# Fitting a nanobody to 7,8-dihydroneopterin aldolase

Let's begin with the surface our binder covers. It is a mostly helical patch on 7,8-dihydroneopterin aldolase from Oceanospirillales, where leucines and aromatic rings lie among charged side chains, with a few loop residues alongside. Facing it is a nanobody of 123 residues, with its binding loops CDR1, CDR2 and CDR3.

Here is the target: MDKVLIEQLEVSTVIGVYEWEKQQPQPLIIDLAMDIDCTAAMQSDDLTDALDYAKVAELVTQYCNKEQFQLLEKLAGELIRLIFTEFSVAAVKIKIRKPQAIENGIAAVECFRTREQMN

And here is the starting nanobody: EVKLVESGGGLVQPGGSLRLSCAASGGIFSMNTMGWYRQTPGKQRDLVADILGVGLTNYGDSVKGRFTISRDNTKNTVYLQMNSLKPEDTAVYYCARREPRSRIDEAGRKYYWGQGTQVTVSS

Computed backbone of the complex, before any changes:
Amino acid sequence: MDKVLIEQLEVSTVIGVYEWEKQQPQPLIIDLAMDIDCTAAMQSDDLTDALDYAKVAELVTQYCNKEQFQLLEKLAGELIRLIFTEFSVAAVKIKIRKPQAIENGIAAVECFRTREQMN
Amino acid sequence: EVKLVESGGGLVQPGGSLRLSCAASGGIFSMNTMGWYRQTPGKQRDLVADILGVGLTNYGDSVKGRFTISRDNTKNTVYLQMNSLKPEDTAVYYCARREPRSRIDEAGRKYYWGQGTQVTVSS
Repeated sequence: MDKVLIEQLEVSTVIGVYEWEKQQPQPLIIDLAMDIDCTAAMQSDDLTDALDYAKVAELVTQYCNKEQFQLLEKLAGELIRLIFTEFSVAAVKIKIRKPQAIENGIAAVECFRTREQMN
Repeated sequence: EVKLVESGGGLVQPGGSLRLSCAASGGIFSMNTMGWYRQTPGKQRDLVADILGVGLTNYGDSVKGRFTISRDNTKNTVYLQMNSLKPEDTAVYYCARREPRSRIDEAGRKYYWGQGTQVTVSS
């Protein structure tokens, strides 16, 4: 299945279980892969046949800025649901990196769902 | 078989308040973006407010700070609380369910509409 990608989307989110995390936003880095058939856009070169990845990035960023979470898994699930409710994609893979979570590495979650799994 | 039924419209004085309700059936409500639009005669329907399945909200500029959209997924209902009403808020208010984008812009985006409820703000 063809995919449209957004890589290294930087957002600012209040996330975590520790008190200092609840007091201020921290950076997250998000990769998205969205399954969509690109055939029509390949043939037409028409914007109306393409996934609006700029709007995807805008909505994801807005949601991350507005909402607060404890778990990366919860944020991942909500972002997948946001994408399915707003865009006609067949599947979403999301990876969320939390650079400040551990001193000597980058903690991340990677989640995948098809639209059918969300029912 | 999407069905949207609006209620709560009426006549109100300037500065007054109304609460509109929209009961939805068909589909999975928690996965739907719902919205309120309004229309005056001779004009296109304008976005008043929408609320995504995840709860993210957007408002038209003329209603920010005065109107609040909310949803109750257990009752399959979306609400519009309208405060500080002005004569220019007079319109038919439509509940809408907005389908996911299949295109880069709003063109071709499918909506399901209710029948509308009249709101009149007059002294």

Numbering runs sequentially along each chain, without an antibody numbering scheme. At the outset, CDR1 and CDR2 gather around target Arg81, Leu82 and Thr85, CDR3 reaches from target Phe87 across to Thr48, and all three loops meet target Glu86.

Every structure and binding effect we discuss is computed, and none has been tested by experiment. Each mutant carries a replacement in the nanobody and is compared with the best design so far, which I call the reference.

## 1. Thr57Leu

Modeling suggests that with Thr57Leu the binder loses affinity for the target. In the reference, this CDR2 threonine forms a hydrogen bond to target Lys66. Leucine has no hydroxyl to offer, and the mutant cannot be placed on the target with confidence. Losing that bond is a plausible cause, and we keep threonine.

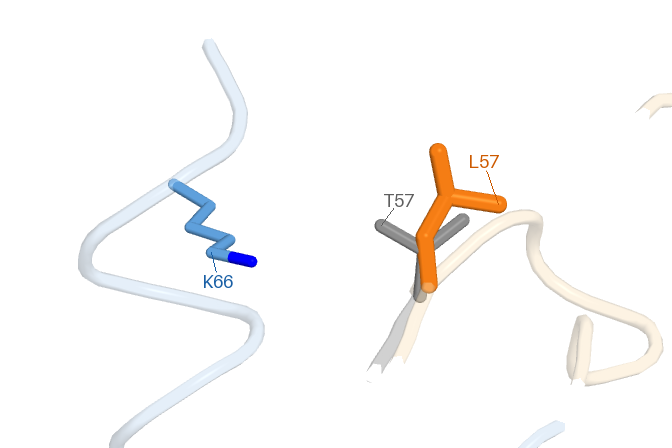
Thr57Leu beside target Lys66, with the old side chain in gray, the new one in orange and the target in blue. Throughout, dashed lines are the polar contacts of just the one model drawn; the text follows the consensus of the predictions, so the two can differ.

## 2. Gly53Ala

If we make Gly53Ala, the nanobody is predicted to bind better. This CDR2 position forms a backbone hydrogen bond to target Arg81 both before and after the replacement. What alanine adds is a methyl group, which rests against target Thr85. It probably fills a small gap, and it may also steady the loop, since alanine is less flexible than glycine. This mutant becomes the reference.

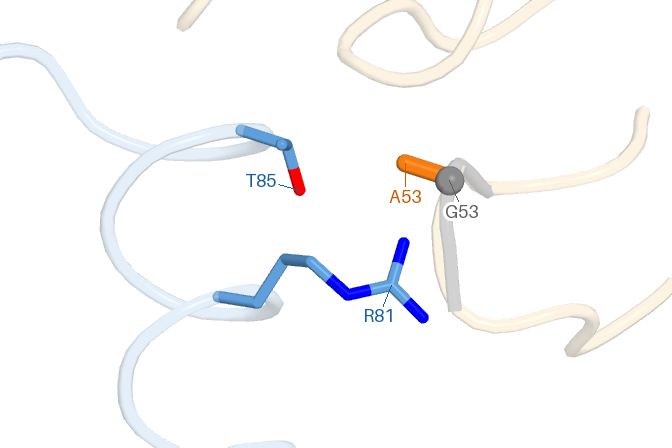
Gly53Ala with target Arg81 and Thr85.

## 3. Leu56Val

Predicted affinity after Leu56Val turns out far lower. The leucine, also in CDR2, lies against target Tyr63 and Lys66, while the mutant has no reliable binding geometry. Valine is hydrophobic too, but it is shorter and branches closer to the backbone, so reach and shape seem to matter here. Leucine stays.

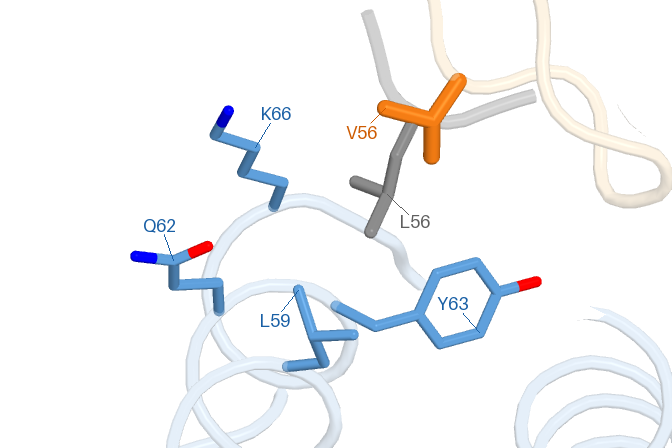
Leu56Val with target Leu59, Gln62, Tyr63 and Lys66.

## 4. Val54Lys

Against this target, Val54Lys is expected to make a far worse binder. The CDR2 valine nestles among target Tyr63, Arg81 and Leu82. With lysine, the model finds no convincing way to dock the nanobody. A long, positive side chain presumably fits poorly in a compact, partly hydrophobic site beside an arginine. We keep valine.

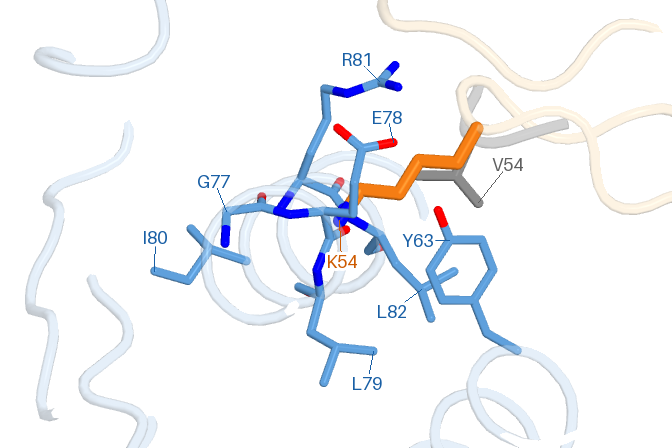
Val54Lys laid onto the reference pose, with target residues including Tyr63, Glu78, Arg81 and Leu82.

## 5. Ile28Ala

The model suggests that with Ile28Ala the binder retains about the same affinity. This CDR1 isoleucine leans on Asn119, the last residue of the target chain, whereas alanine makes no lasting contact. A hydrophobic touch on a polar chain end apparently contributes little. With no clear gain, the reference keeps isoleucine.

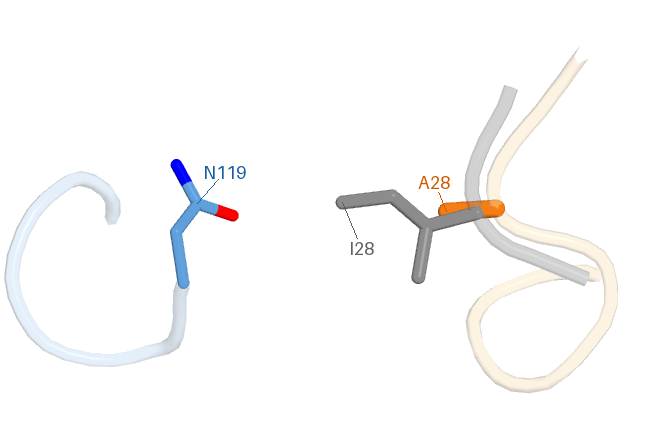
Ile28Ala near target Asn119.

## 6. Leu56Phe

If Leu56Phe is made, the prediction is for much weaker binding. Leucine's packing against target Tyr63 and Lys66 gives way to an uncertain placement of the nanobody. You might expect a ring to pair well with the tyrosine, but phenylalanine is bulkier and more rigid. Taken with valine, it suggests that hydrophobicity alone does not satisfy this site. The reference stands.

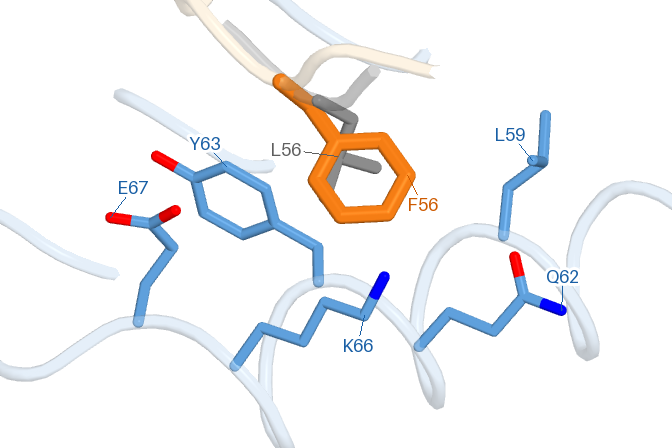
Leu56Phe with target Leu59, Gln62, Tyr63, Lys66 and Glu67.

## 7. Arg103Pro

Computed affinity following Arg103Pro comes out lower. The CDR3 arginine rests on target Thr48, and proline instead meets target Ile36, Asp49 and Ala50. But consider the neighbor: binder Ile104 loses its packing against target Leu47 and Asp52, along with its main-chain hydrogen bond to target Ala50. Proline restricts the backbone, so it likely reshapes the loop at a cost its own contacts cannot repay. We keep arginine.

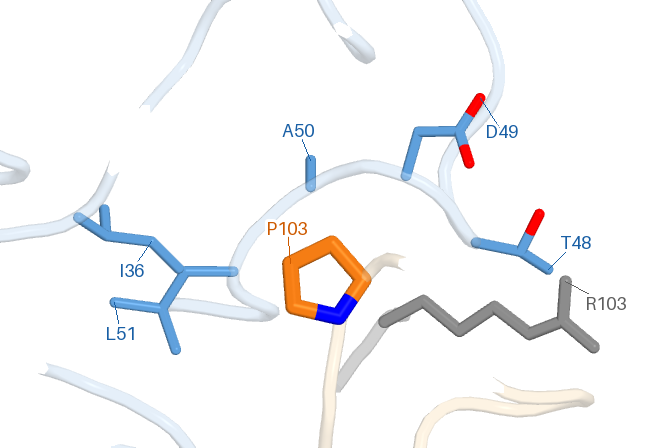
Arg103Pro with target Ile36, Thr48, Asp49, Ala50 and Leu51.

## 8. Met31Ile

Met31Ile makes for a worse binder in the model. Methionine extends from CDR1 to target Arg81, Thr85 and Met118, while isoleucine only grazes Thr85. Elsewhere, binder Pro100 loses contact with target Ser88. The long, flexible methionine appears to follow this surface in a way that a shorter, branched residue cannot, and it stays.

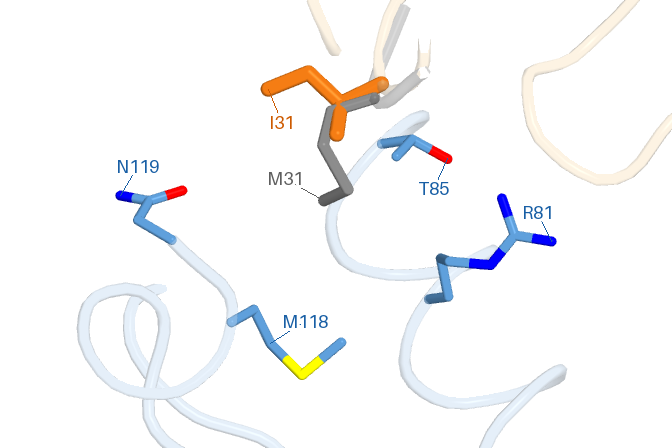
Met31Ile with target Arg81, Thr85, Met118 and Asn119.

## 9. Arg109Asn

Modeling indicates that Arg109Asn leaves affinity roughly where it is. This CDR3 arginine forms a salt bridge with target Glu86, and asparagine finds no steady partner. Meanwhile, binder Leu52 picks up target Leu59, and binder Pro100 loses its packing against Glu86. Why so little effect? Perhaps binder Arg98 and Arg101 already supply enough positive charge around that glutamate. The replacement is not carried forward.

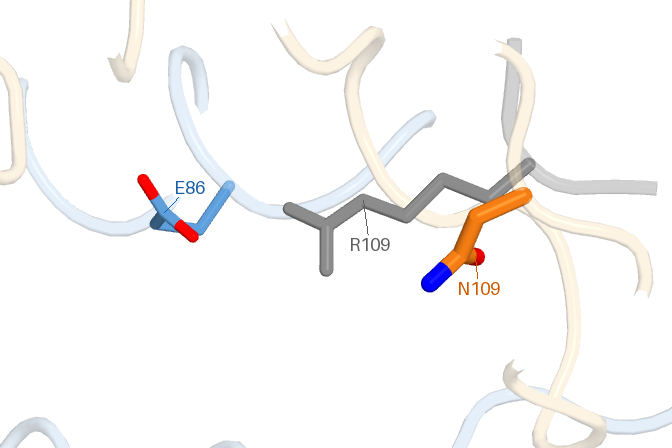
Arg109Asn near target Glu86.

## 10. Asp105Leu

If we introduce Asp105Leu, the nanobody is expected to bind less well. The CDR3 aspartate sits against target Thr48, whereas leucine only brushes target Thr48 and Asp52. These are polar neighbors, and they may offer a hydrophobic side chain little to settle against. Aspartate remains.

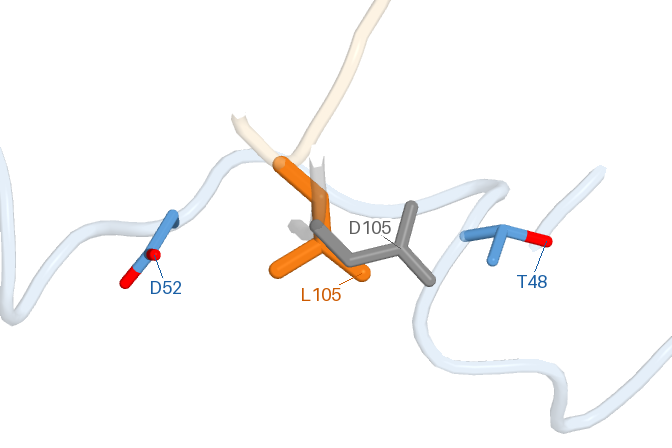
Asp105Leu with target Thr48 and Asp52.

## 11. Thr33Ser

Modeled affinity after Thr33Ser turns out higher. Either residue at this CDR1 position forms a hydrogen bond to target Glu86. The new contact is over in CDR3, where binder Arg101 gains a hydrogen bond to the backbone of that same glutamate. Removing threonine's branching methyl group may let the loops settle more comfortably around it. The reference now carries Gly53Ala/Thr33Ser.

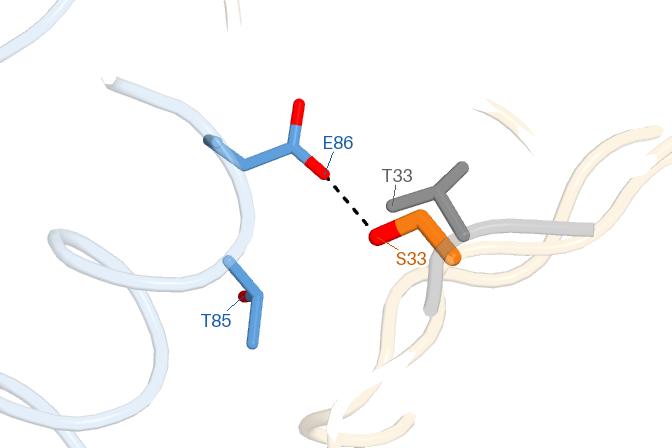
Thr33Ser with target Thr85 and Glu86.

## 12. Leu56Asp

Against the target, Leu56Asp is predicted to give a much poorer binder. In the current reference, the leucine only skims target Leu59, Gln62 and Lys66, yet with aspartate no trustworthy complex emerges. Such light contacts do not readily explain so large a loss. A short, charged residue may be costly to bury here, or leucine may help shape CDR2. We keep leucine.

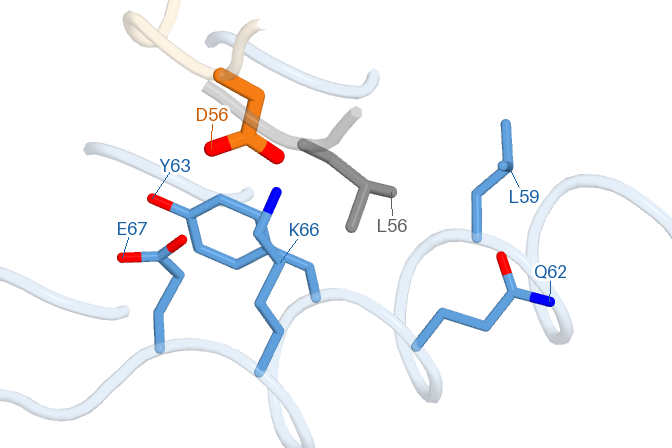
Leu56Asp with target Leu59, Gln62, Tyr63, Lys66 and Glu67.

## 13. Pro100Glu

The calculations suggest that with Pro100Glu the binder loses a great deal of affinity. This CDR3 proline lies across target Thr85, Glu86 and Phe87, and the mutant's position on the target is left unresolved. Glutamate removes a backbone constraint and would bring negative charge close to target Glu86. Either could be responsible, and this mutant cannot separate them. Proline stays.

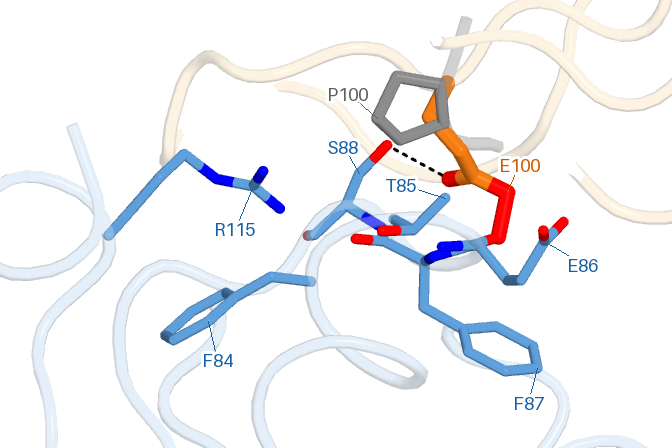
Pro100Glu with target Phe84 through Ser88, and Arg115.

## 14. Ala53Tyr

If Ala53Tyr is made, binding is predicted to be far weaker. Alanine holds the backbone hydrogen bond to target Arg81 and touches target Thr85, but the tyrosine mutant cannot be docked reliably. Recall that alanine improves on glycine here. The simplest reading is a space with room for a methyl group and too little for a ring. We keep alanine.

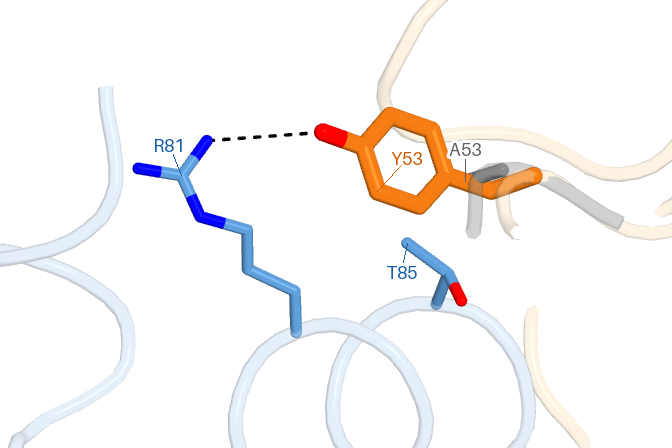
Ala53Tyr with target Arg81 and Thr85.

## 15. Ser33Asn

Predicted affinity following Ser33Asn is essentially unchanged. Like serine, asparagine forms a hydrogen bond to target Glu86, and it also packs against target Thr85 and bonds to its backbone. However, binder Arg101 gives up the hydrogen bond to the Glu86 backbone that came with serine. The gains and the loss seem to cancel, and the reference retains serine.

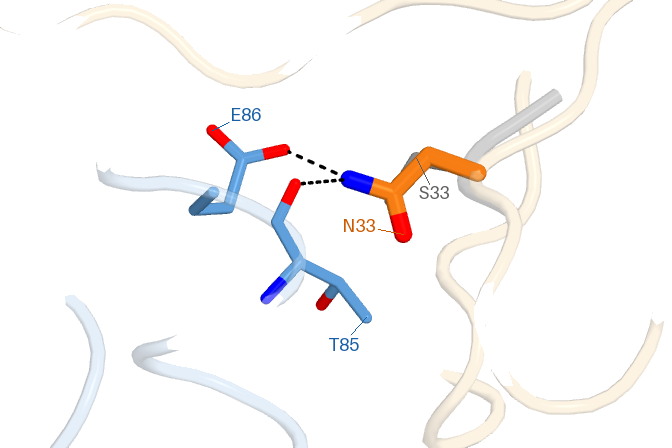
Ser33Asn with target Thr85 and Glu86.

## 16. Val54Phe

In the model, Val54Phe makes for a far worse binder. Valine's seat among target Tyr63, Arg81 and Leu82 is exchanged for a complex with no dependable arrangement. Phenylalanine is uncharged, so charge cannot account for both this result and the lysine result. Excess size is the likelier common cause, and valine remains.

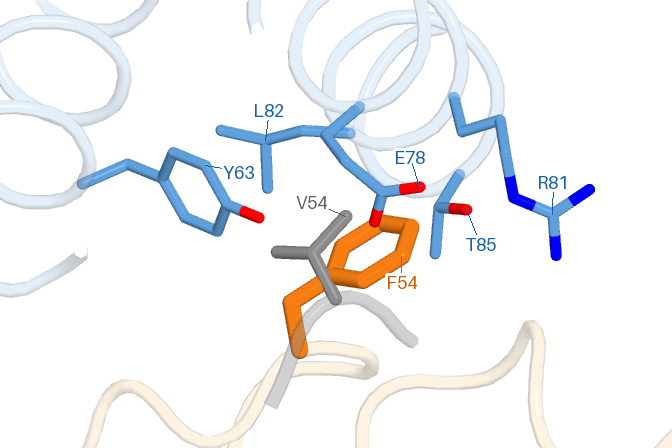
Val54Phe with target Tyr63, Glu78, Arg81, Leu82 and Thr85.

## 17. Asn32His

Modeling suggests that with Asn32His the binder gains affinity. Neither residue at this CDR1 position makes a persistent contact with the target, so the contacts do not explain the gain. Histidine might help position its neighbors, binder Met31 and Ser33, but that is conjecture. The reference becomes Gly53Ala/Thr33Ser/Asn32His.

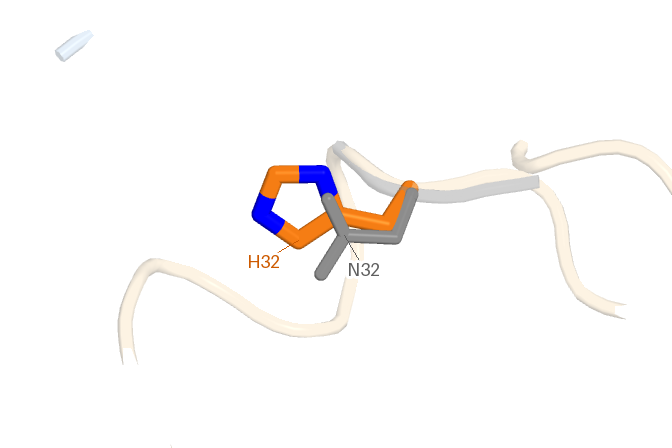
Asn32His, with no target residue close enough to be drawn.

## 18. Leu52Asn

If we make Leu52Asn, the nanobody is expected to bind far less well. This CDR2 leucine presses against target Leu59 and Glu86, whereas asparagine makes only glancing contact with target Leu82 and Glu86. A smaller, polar amide probably covers the target's leucines poorly. We keep leucine.

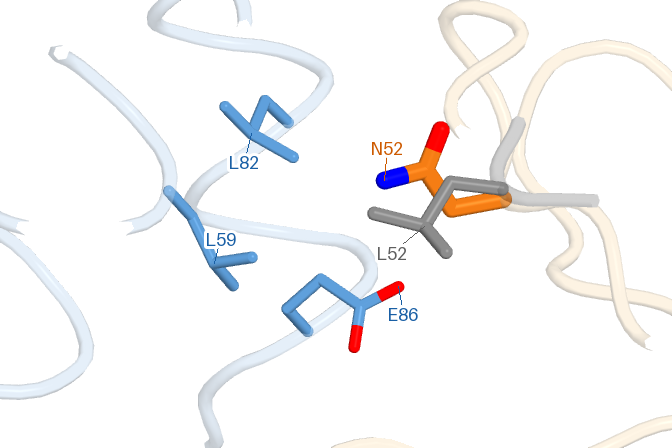
Leu52Asn with target Leu59, Leu82 and Glu86.

## What this target wants from a binder

The best design in the series carries Asn32His/Thr33Ser/Gly53Ala. It is predicted to bind far better than the start, though we can have only moderate confidence in its modeled interface.

Here is its sequence: EVKLVESGGGLVQPGGSLRLSCAASGGIFSMHSMGWYRQTPGKQRDLVADILAVGLTNYGDSVKGRFTISRDNTKNTVYLQMNSLKPEDTAVYYCARREPRSRIDEAGRKYYWGQGTQVTVSS

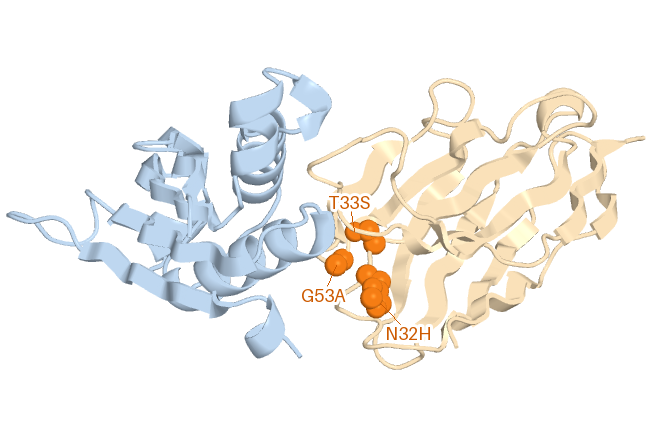
The whole final complex, with the target in pale blue, the binder in pale orange and the side chains of Asn32His/Thr33Ser/Gly53Ala as orange spheres.

So what do the predictions favor? Around target Glu86, they favor polar and positive partners. Binder Arg98, Arg101 and Arg109 form salt bridges there, although the one from Arg109 appears dispensable. At binder position 33, serine does better than threonine, and asparagine does about as well as serine. Binder Pro100 is best kept, and glutamate avoided in its place.

Across the target helices, they favor nonpolar side chains of closely matched size: in the binder, flexible methionine at 31, leucine at 52 and 56, little alanine at 53 and compact valine at 54. Avoid aromatic rings at 53, 54 and 56, charge at 54 and 56, and the shorter side chains tried at 31, 52 and 56.

Elsewhere in the binder, position 28 tolerates alanine, while histidine is preferred at 32 for reasons we cannot see in the contacts. The predictions also favor keeping polar Thr57 and Asp105 over leucine, and keeping proline out of position 103, where it appears to loosen the hold of the residue next door.